Target, the cell division protein BolA from Oceanospirillales: MSSADIQALLEKEFPGSEITIEEGYHNEIEVVSEAFEGKSAVKRQQMVYKPLTELITGGTVHAVKISALTPAEKN

Starting nanobody, numbered sequentially along its chain: QLQLVESGGGLVQAGGSLRLSCTASGSAAVMGWFRQGPGKEREFVAVIWVVDGVAYYVDSVKGRFTISRDNAKNTLYLQMNSLKSEDTAVYYCAAALRTGLIPFGYWGKGTRVTVSS

Predicted structure:
């Protein structure tokens, strides 16, 4: 799973968002978007996971950690 | 020490259906199905959040497969309809204990599905 592929999918799903991806044993993904306003933590995780479903693979190494914030929560 | 046991695999002709089951020995927050075809990497099939039943699927199975869960029995299901030869794989049940991080840390042994043409 490439950071560029993740970035492109997230930019399409969340236009105008700020996206930070740290590659590693777990891909750590931060998305900052107004789309998360009023959404629970679980719902936000689901919203970010959805566009990534075809890129996420199983196994002992593959995982994602998702942080989904509004611009106000970031600042 | 969450244990996951899959069942329901077998041989089926193309166009047929199978229902896979996965019984968990305890509670999980997120559960899913993965599969590994001959000579291929393990790939994502479907995921479900236990709290609200929201589910997502890989595009190649959308409209044909349904993930569901019986919370009282701690059992995850995968209903597979309109099966194709490319669905031939070992299917693995997977689980995560927390929703804030989705490394599936618990895996079953797998159940084999063979779709003949």
């Amino acid at each position: 799973m490439s950071s560029a592929d993740i970035q492109a999918l997230l930019e399409k799903e969340f236009p105008g968002s700020e996206i930070t991806i740290e590659e590693g044993y777990h891909n750590e993904i931060e998305v900052v978007s107004e789309a998360f306003e009023g959404k629970s933590a679980v719902k936000r995780q689901q919203m970010v996971y959805k566009p990534l479903t075809e890129l996420i693979t199983g196994g002992t190494v593959h995982a994602v950690k998702i942080s989904a914030l509004t611009p106000a929560e970031k600042n | 020490q969450l244990q996951l046991v899959e069942s329901g695999g077998g041989l089926v002709q193309a166009g047929g259906s199978l229902r896979l089951s996965c019984t968990a020995s305890g509670s999980a927050a997120v559960m899913g199905w993965f599969r590994q075809g001959p000579g291929k990497e393990r790939e994502f099939v479907a995921v479900i959040w236990v709290v609200d039943g929201v589910a997502y699927y890989v595009d190649s199975v959308k409209g044909r497969f349904t993930i569901s869960r019986d919370n009282a029995k701690n059992t995850l299901y995968l209903q597979m309809n309109s099966l194709k030869s490319e669905d031939t794989a070992v299917y693995y049940c997977a689980a995560a204990l927390r929703t804030g991080l989705i490394p599936f840390g618990y895996w079953g042994k797998g159940t084999r599905v063979t779709v003949s043409s």

All structures and effects on binding described here were predicted by a model, not measured in a laboratory.

## Mutant 1: G100S

The predicted effect of G100S on binding was neutral. The binder's Gly100 had only grazed target Gln45, Lys65 and Ile66, and serine did little more, adding a faint contact with target Val64. Elsewhere, binder Asp59 stopped resting against target Glu54. The starting sequence remained the working design.

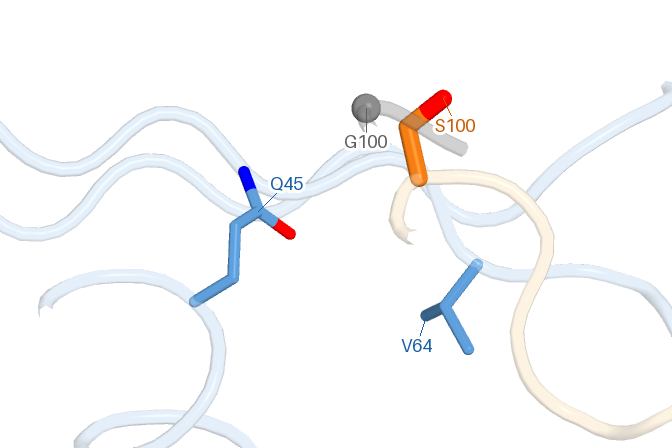
G100S with Gln45 and Val64, showing the old binder residue in gray, the new one in orange and the target residues in blue. Only one of the repeated predictions is pictured each time, with dashes for its possible hydrogen bonds; some don't hold up in repeat predictions, and the text doesn't count them.

## Mutant 2: G100D

With G100D, the predicted affinity of the binder for the target rose sharply. Asp100 settled against target Gln45 and formed a backbone-to-backbone hydrogen bond with Ile66, in a target strand. Binder Thr99 gained a side-chain hydrogen bond to target Gln45, while binder Asp59 lost both its hydrogen bond to target Glu54 and its close approach to that like charge.

Since serine had not helped, merely replacing a flexible glycine seemed insufficient. The negative charge may have suited the nearby target Lys65, although no salt bridge appeared. G100D entered the working design.

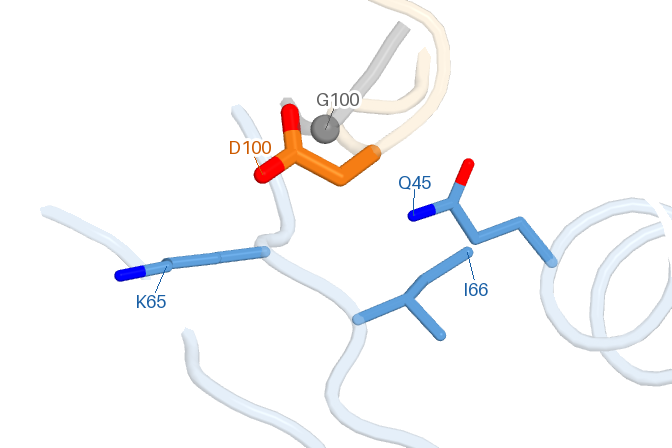
G100D with target Gln45, Lys65 and Ile66.

## Mutant 3: W49F

Following W49F, the binder was predicted to bind the target more weakly. Phenylalanine lay against the same helical target residues as tryptophan, Gln46 and Tyr49, so no lost partner explained the decline. The smaller ring probably covered that surface less fully. Trp49 stayed in the binder.

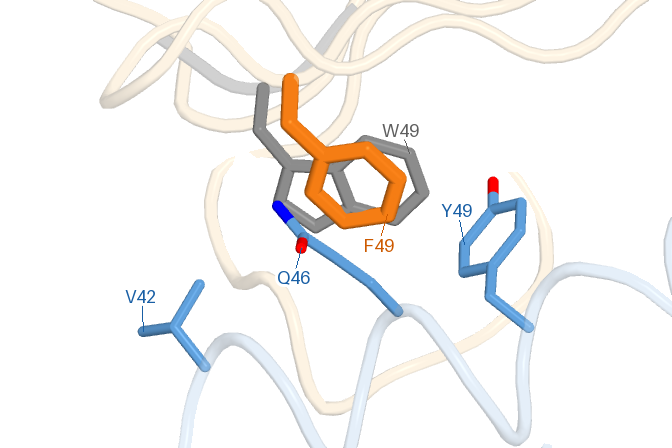
W49F with target Val42, Gln46 and Tyr49.

## Mutant 4: T99Q

The computed effect of T99Q on binding was strongly negative. Binder Thr99 had hydrogen-bonded to target Gln45, whereas glutamine only brushed that residue and target Val42. Packing also shifted along the binder loop, where Asp100 came away from target Gln45. Glutamine can form hydrogen bonds too, but its greater length probably misplaced the polar group. The replacement was dropped.

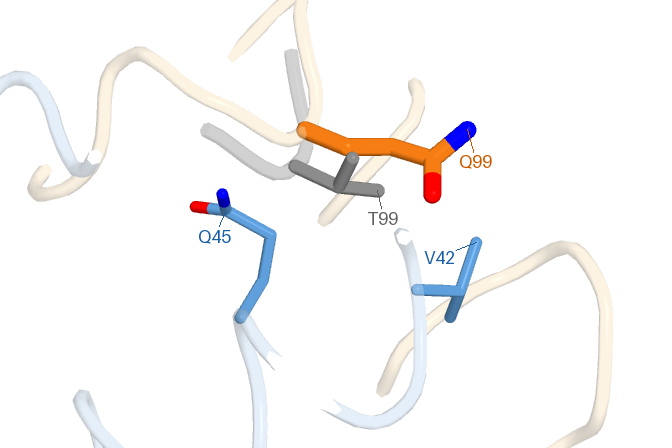
T99Q with target Val42 and Gln45.

## Mutant 5: P103K

With P103K, the modelled affinity rose substantially. Proline had rested on target Val61, and lysine lay instead against Ala63 in the target strand. Binder Tyr56 and Val58 gained contacts with target Thr53 and Glu54, respectively, though some packing was lost elsewhere and binder Asp59 again approached the like charge of target Glu54.

Lysine formed no salt bridge, so the benefit may have come from freeing the loop of proline's backbone constraint. P103K joined G100D in the working design.

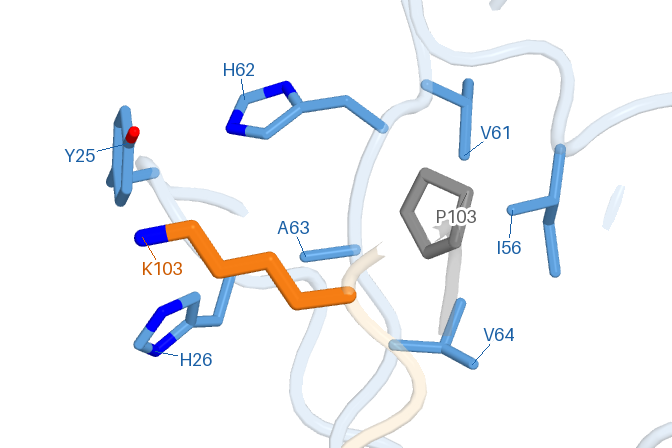
P103K with target Tyr25, His26, Ile56, Val61, His62, Ala63 and Val64.

## Mutant 6: D52P

Following D52P, the binder was expected to bind far more weakly. Its Asp52 had hydrogen-bonded to target Gln46, which proline scarcely reached. Proline lacks a polar side chain and restricts the backbone, and either could have mattered. A new backbone hydrogen bond between binder Arg42 and target Gly58 did not compensate, and the aspartate was kept.

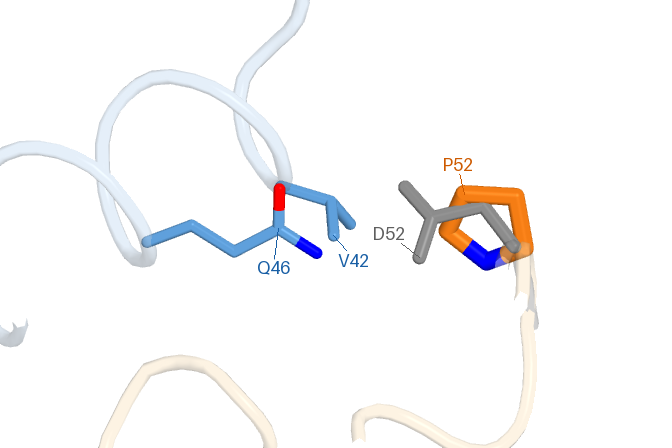
D52P with target Val42 and Gln46.

## Mutant 7: V54W

V54W had a strongly negative effect on predicted binding. Tryptophan preserved valine's contact with target Gln46 and extended to target Lys50. However, the neighbouring binder Tyr56 lost both its packing against Gln46 and its hydrogen bond to that residue's backbone. The bulky indole apparently crowded its neighbour, and the working design retained valine.

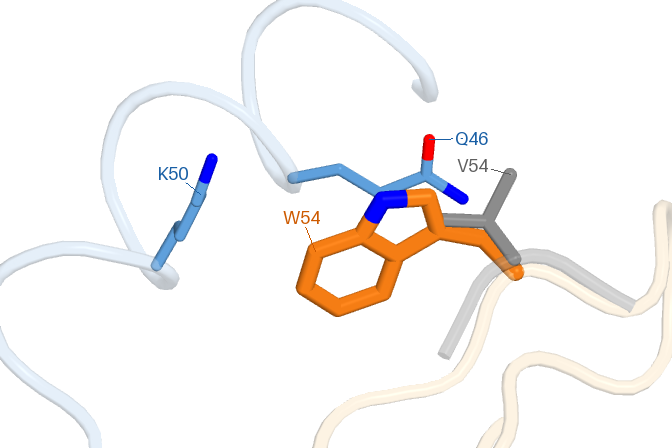
V54W with target Gln46 and Lys50.

## Mutant 8: D52L

With D52L, the computed affinity fell steeply. Leucine spread across target Val42, Lys43 and Gln46 but could not reproduce aspartate's hydrogen bond to Gln46. Binder Tyr56 picked up a hydrogen bond to that glutamine without rescuing the mutant. Broader hydrophobic contact seemed a poor substitute for a carboxylate here, and leucine was not adopted.

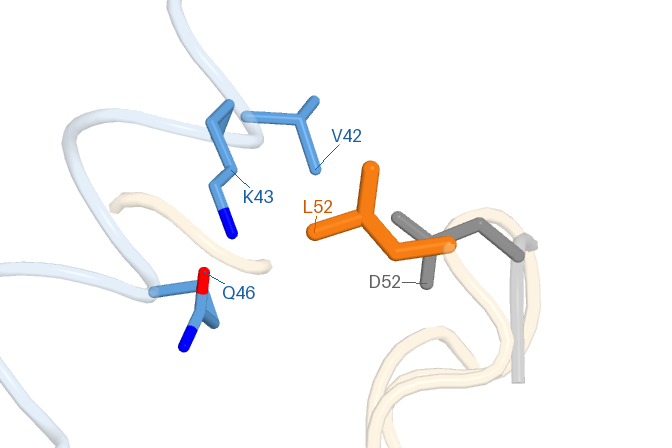
D52L with target Val42, Lys43 and Gln46.

## Mutant 9: Y56Q

Following Y56Q, the binder was predicted to bind about as strongly as before. Glutamine preserved tyrosine's hydrogen bond to the backbone of target Gln46 and its contact with Lys50, while giving up packing against target Gln46 and Thr53. The aromatic ring therefore appeared dispensable. With nothing gained, the working design kept Tyr56.

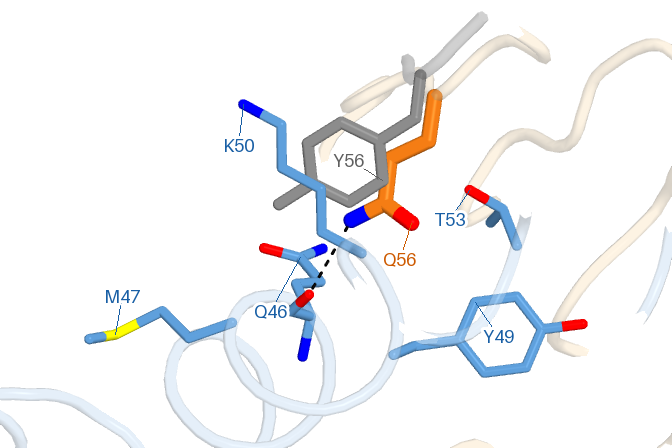
Y56Q with target Gln46, Met47, Tyr49, Lys50 and Thr53.

## Mutant 10: Y56M

The modelled effect of Y56M on binding was neutral. Methionine lay along target Gln46, Tyr49 and Lys50 without the hydrogen bond that tyrosine had made. The position seemed to accept varied side chains long enough to reach target Lys50. This also suggested that losing the same hydrogen bond could not alone explain the V54W result. Methionine was not carried forward.

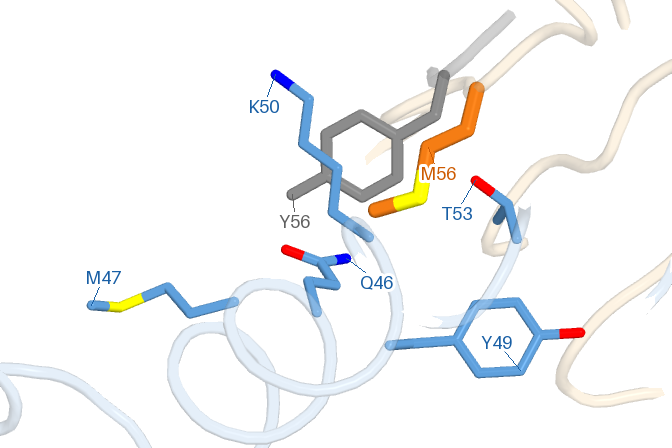
Y56M with target Gln46, Met47, Tyr49, Lys50 and Thr53.

## Mutant 11: V54H

With V54H, the expected affinity stayed about where it was. Histidine leaned on target Gln46 as valine had and, unlike tryptophan, left the contacts of binder Tyr56 intact. A modest ring apparently fitted where a large one did not. Binder Asp59 no longer sat close to the like-charged target Glu54, but this brought no evident benefit. The working design was unchanged.

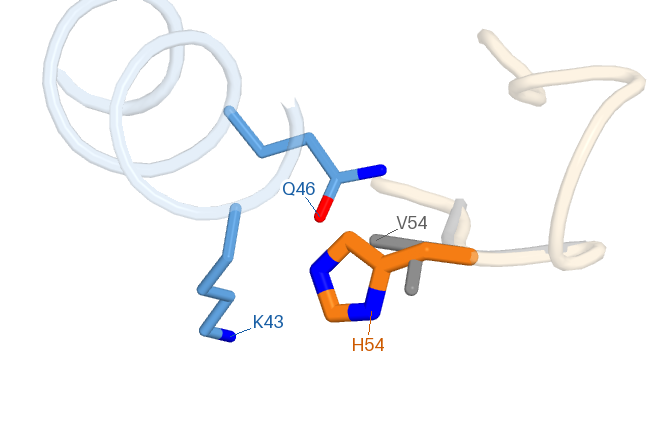
V54H with target Lys43 and Gln46.

## Mutant 12: D100P

Following D100P, the binder bound more weakly in the model. Proline retained the backbone hydrogen bond with target Ile66, so the contacts did not explain the decline. Loss of the negative charge or a stiffer loop could have been responsible. Aspartate, which had now outperformed glycine, serine and proline here, was kept.

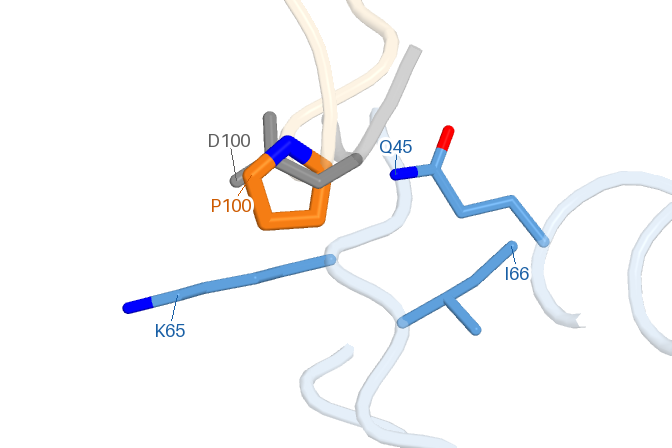
D100P with target Gln45, Lys65 and Ile66.

## Mutant 13: W49A

The effect of W49A on predicted binding was severely negative. Alanine removed the ring that had covered target Gln46 and Tyr49, and the model could no longer place the binder reliably, leaving no new contacts to interpret. Together with the milder loss from phenylalanine, this suggested that a large aromatic surface anchored the interface here. Binder Trp49 was retained.

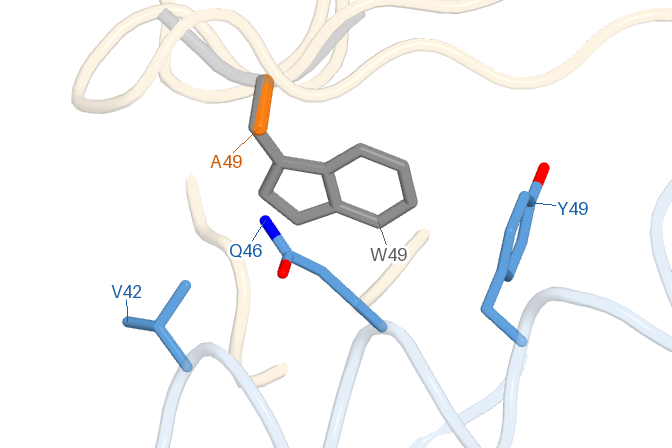
W49A laid onto the working design's pose, with target Val42, Gln46 and Tyr49.

## Mutant 14: F104V

With F104V, the predicted affinity fell sharply. Binder Phe104 had made only glancing contact with target Tyr49, Ile56 and His62, and valine was similarly marginal against target Val61 and His62. Such light contacts did not account for so large a loss. The ring may instead have supported the shape of the binder's own loop, and it stayed in the working design.

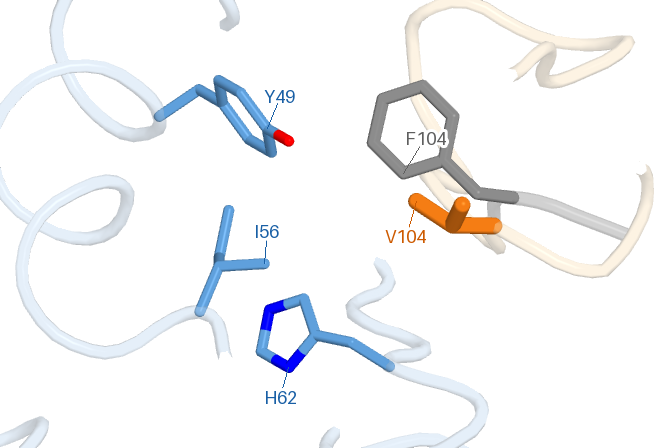
F104V with target Tyr49, Ile56 and His62.

## Mutant 15: D52S

Following D52S, the binder was computed to bind much more weakly. Serine still hydrogen-bonded to target Gln46, although binder Tyr56 and Val58 lost their respective contacts with target Thr53 and Glu54. A hydrogen bond alone was thus apparently not enough. Proline, leucine and serine all lacked the carboxylate, pointing to its charge or geometry as the useful feature. Asp52 remained in the binder.

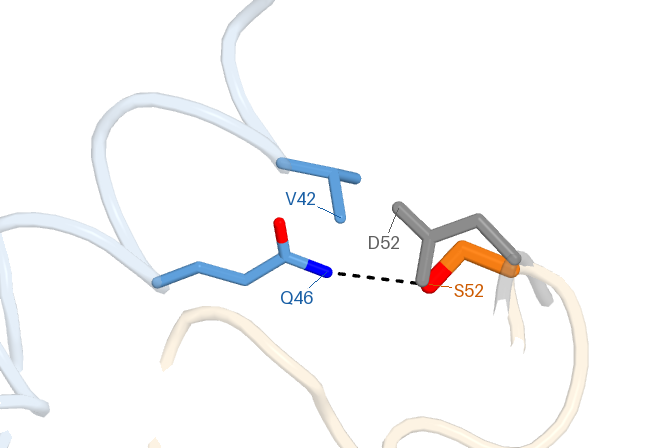
D52S with target Val42 and Gln46.

## Mutant 16: I102W

The predicted effect of I102W on binding was negative. Tryptophan kept isoleucine's packing against target Tyr49 and its backbone pairing with target Val64. It also added contacts with target Ile56 and Val64, and a hydrogen bond from its own backbone to Tyr49. These richer contacts left the decline unexplained, though fitting the larger ring may have strained the loop. The replacement was discarded.

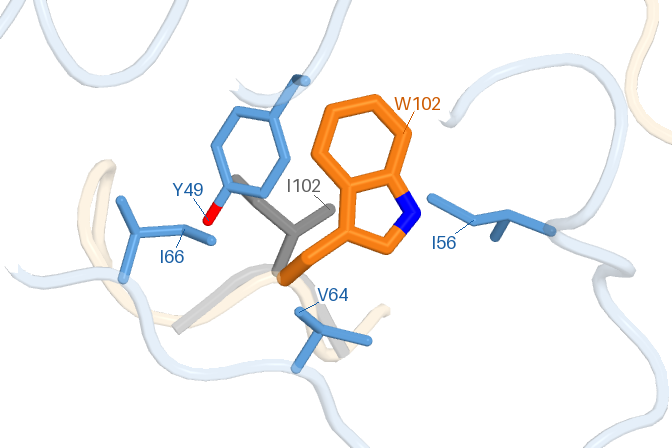
I102W with target Tyr49, Ile56, Val64 and Ile66.

## The resulting design and the target's preferences

The best design carried G100D and P103K. It was predicted to bind far better than the starting nanobody, and its interface was modelled with confidence.

Final sequence: QLQLVESGGGLVQAGGSLRLSCTASGSAAVMGWFRQGPGKEREFVAVIWVVDGVAYYVDSVKGRFTISRDNAKNTLYLQMNSLKSEDTAVYYCAAALRTDLIKFGYWGKGTRVTVSS

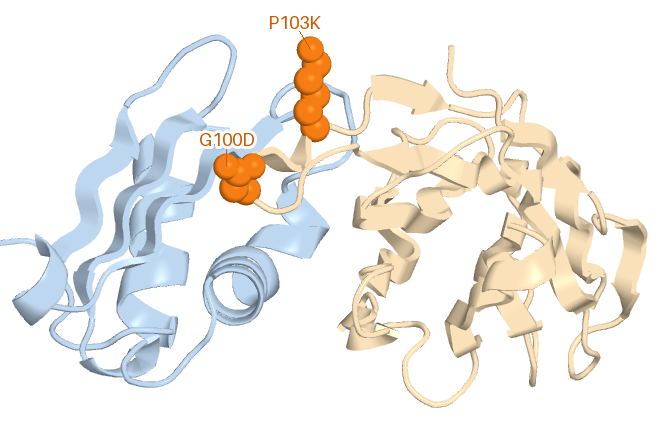
The whole final complex, with the target in pale blue, the binder in pale orange and the side chains from G100D and P103K as orange spheres.

The predictions favored a binder that engaged both the target's helical face, around Gln45, Gln46 and Tyr49, and its strand from Ala63 to Ile66. Against the helix, they preferred the large aromatic ring of binder Trp49, the carboxylate of Asp52 and the short hydroxyl-bearing side chain of Thr99. Along the strand, binder Asp100 and Ile102 paired through their backbones with target Ile66 and Val64. Aspartate was the best residue tried at binder position 100, isoleucine beat tryptophan at 102, and lysine far outdid proline at 103. Binder Phe104 was strongly preferred to valine despite hardly meeting the target.

There was more latitude at binder position 56, where tyrosine, glutamine and methionine were comparable, and at 54, which accepted valine or histidine. The predictions argued against shrinking binder Trp49 or Phe104, removing the acid at 52, lengthening 99 to glutamine, placing proline at 100 or 103, and introducing tryptophan at 54 or 102, even though it reached more of the target.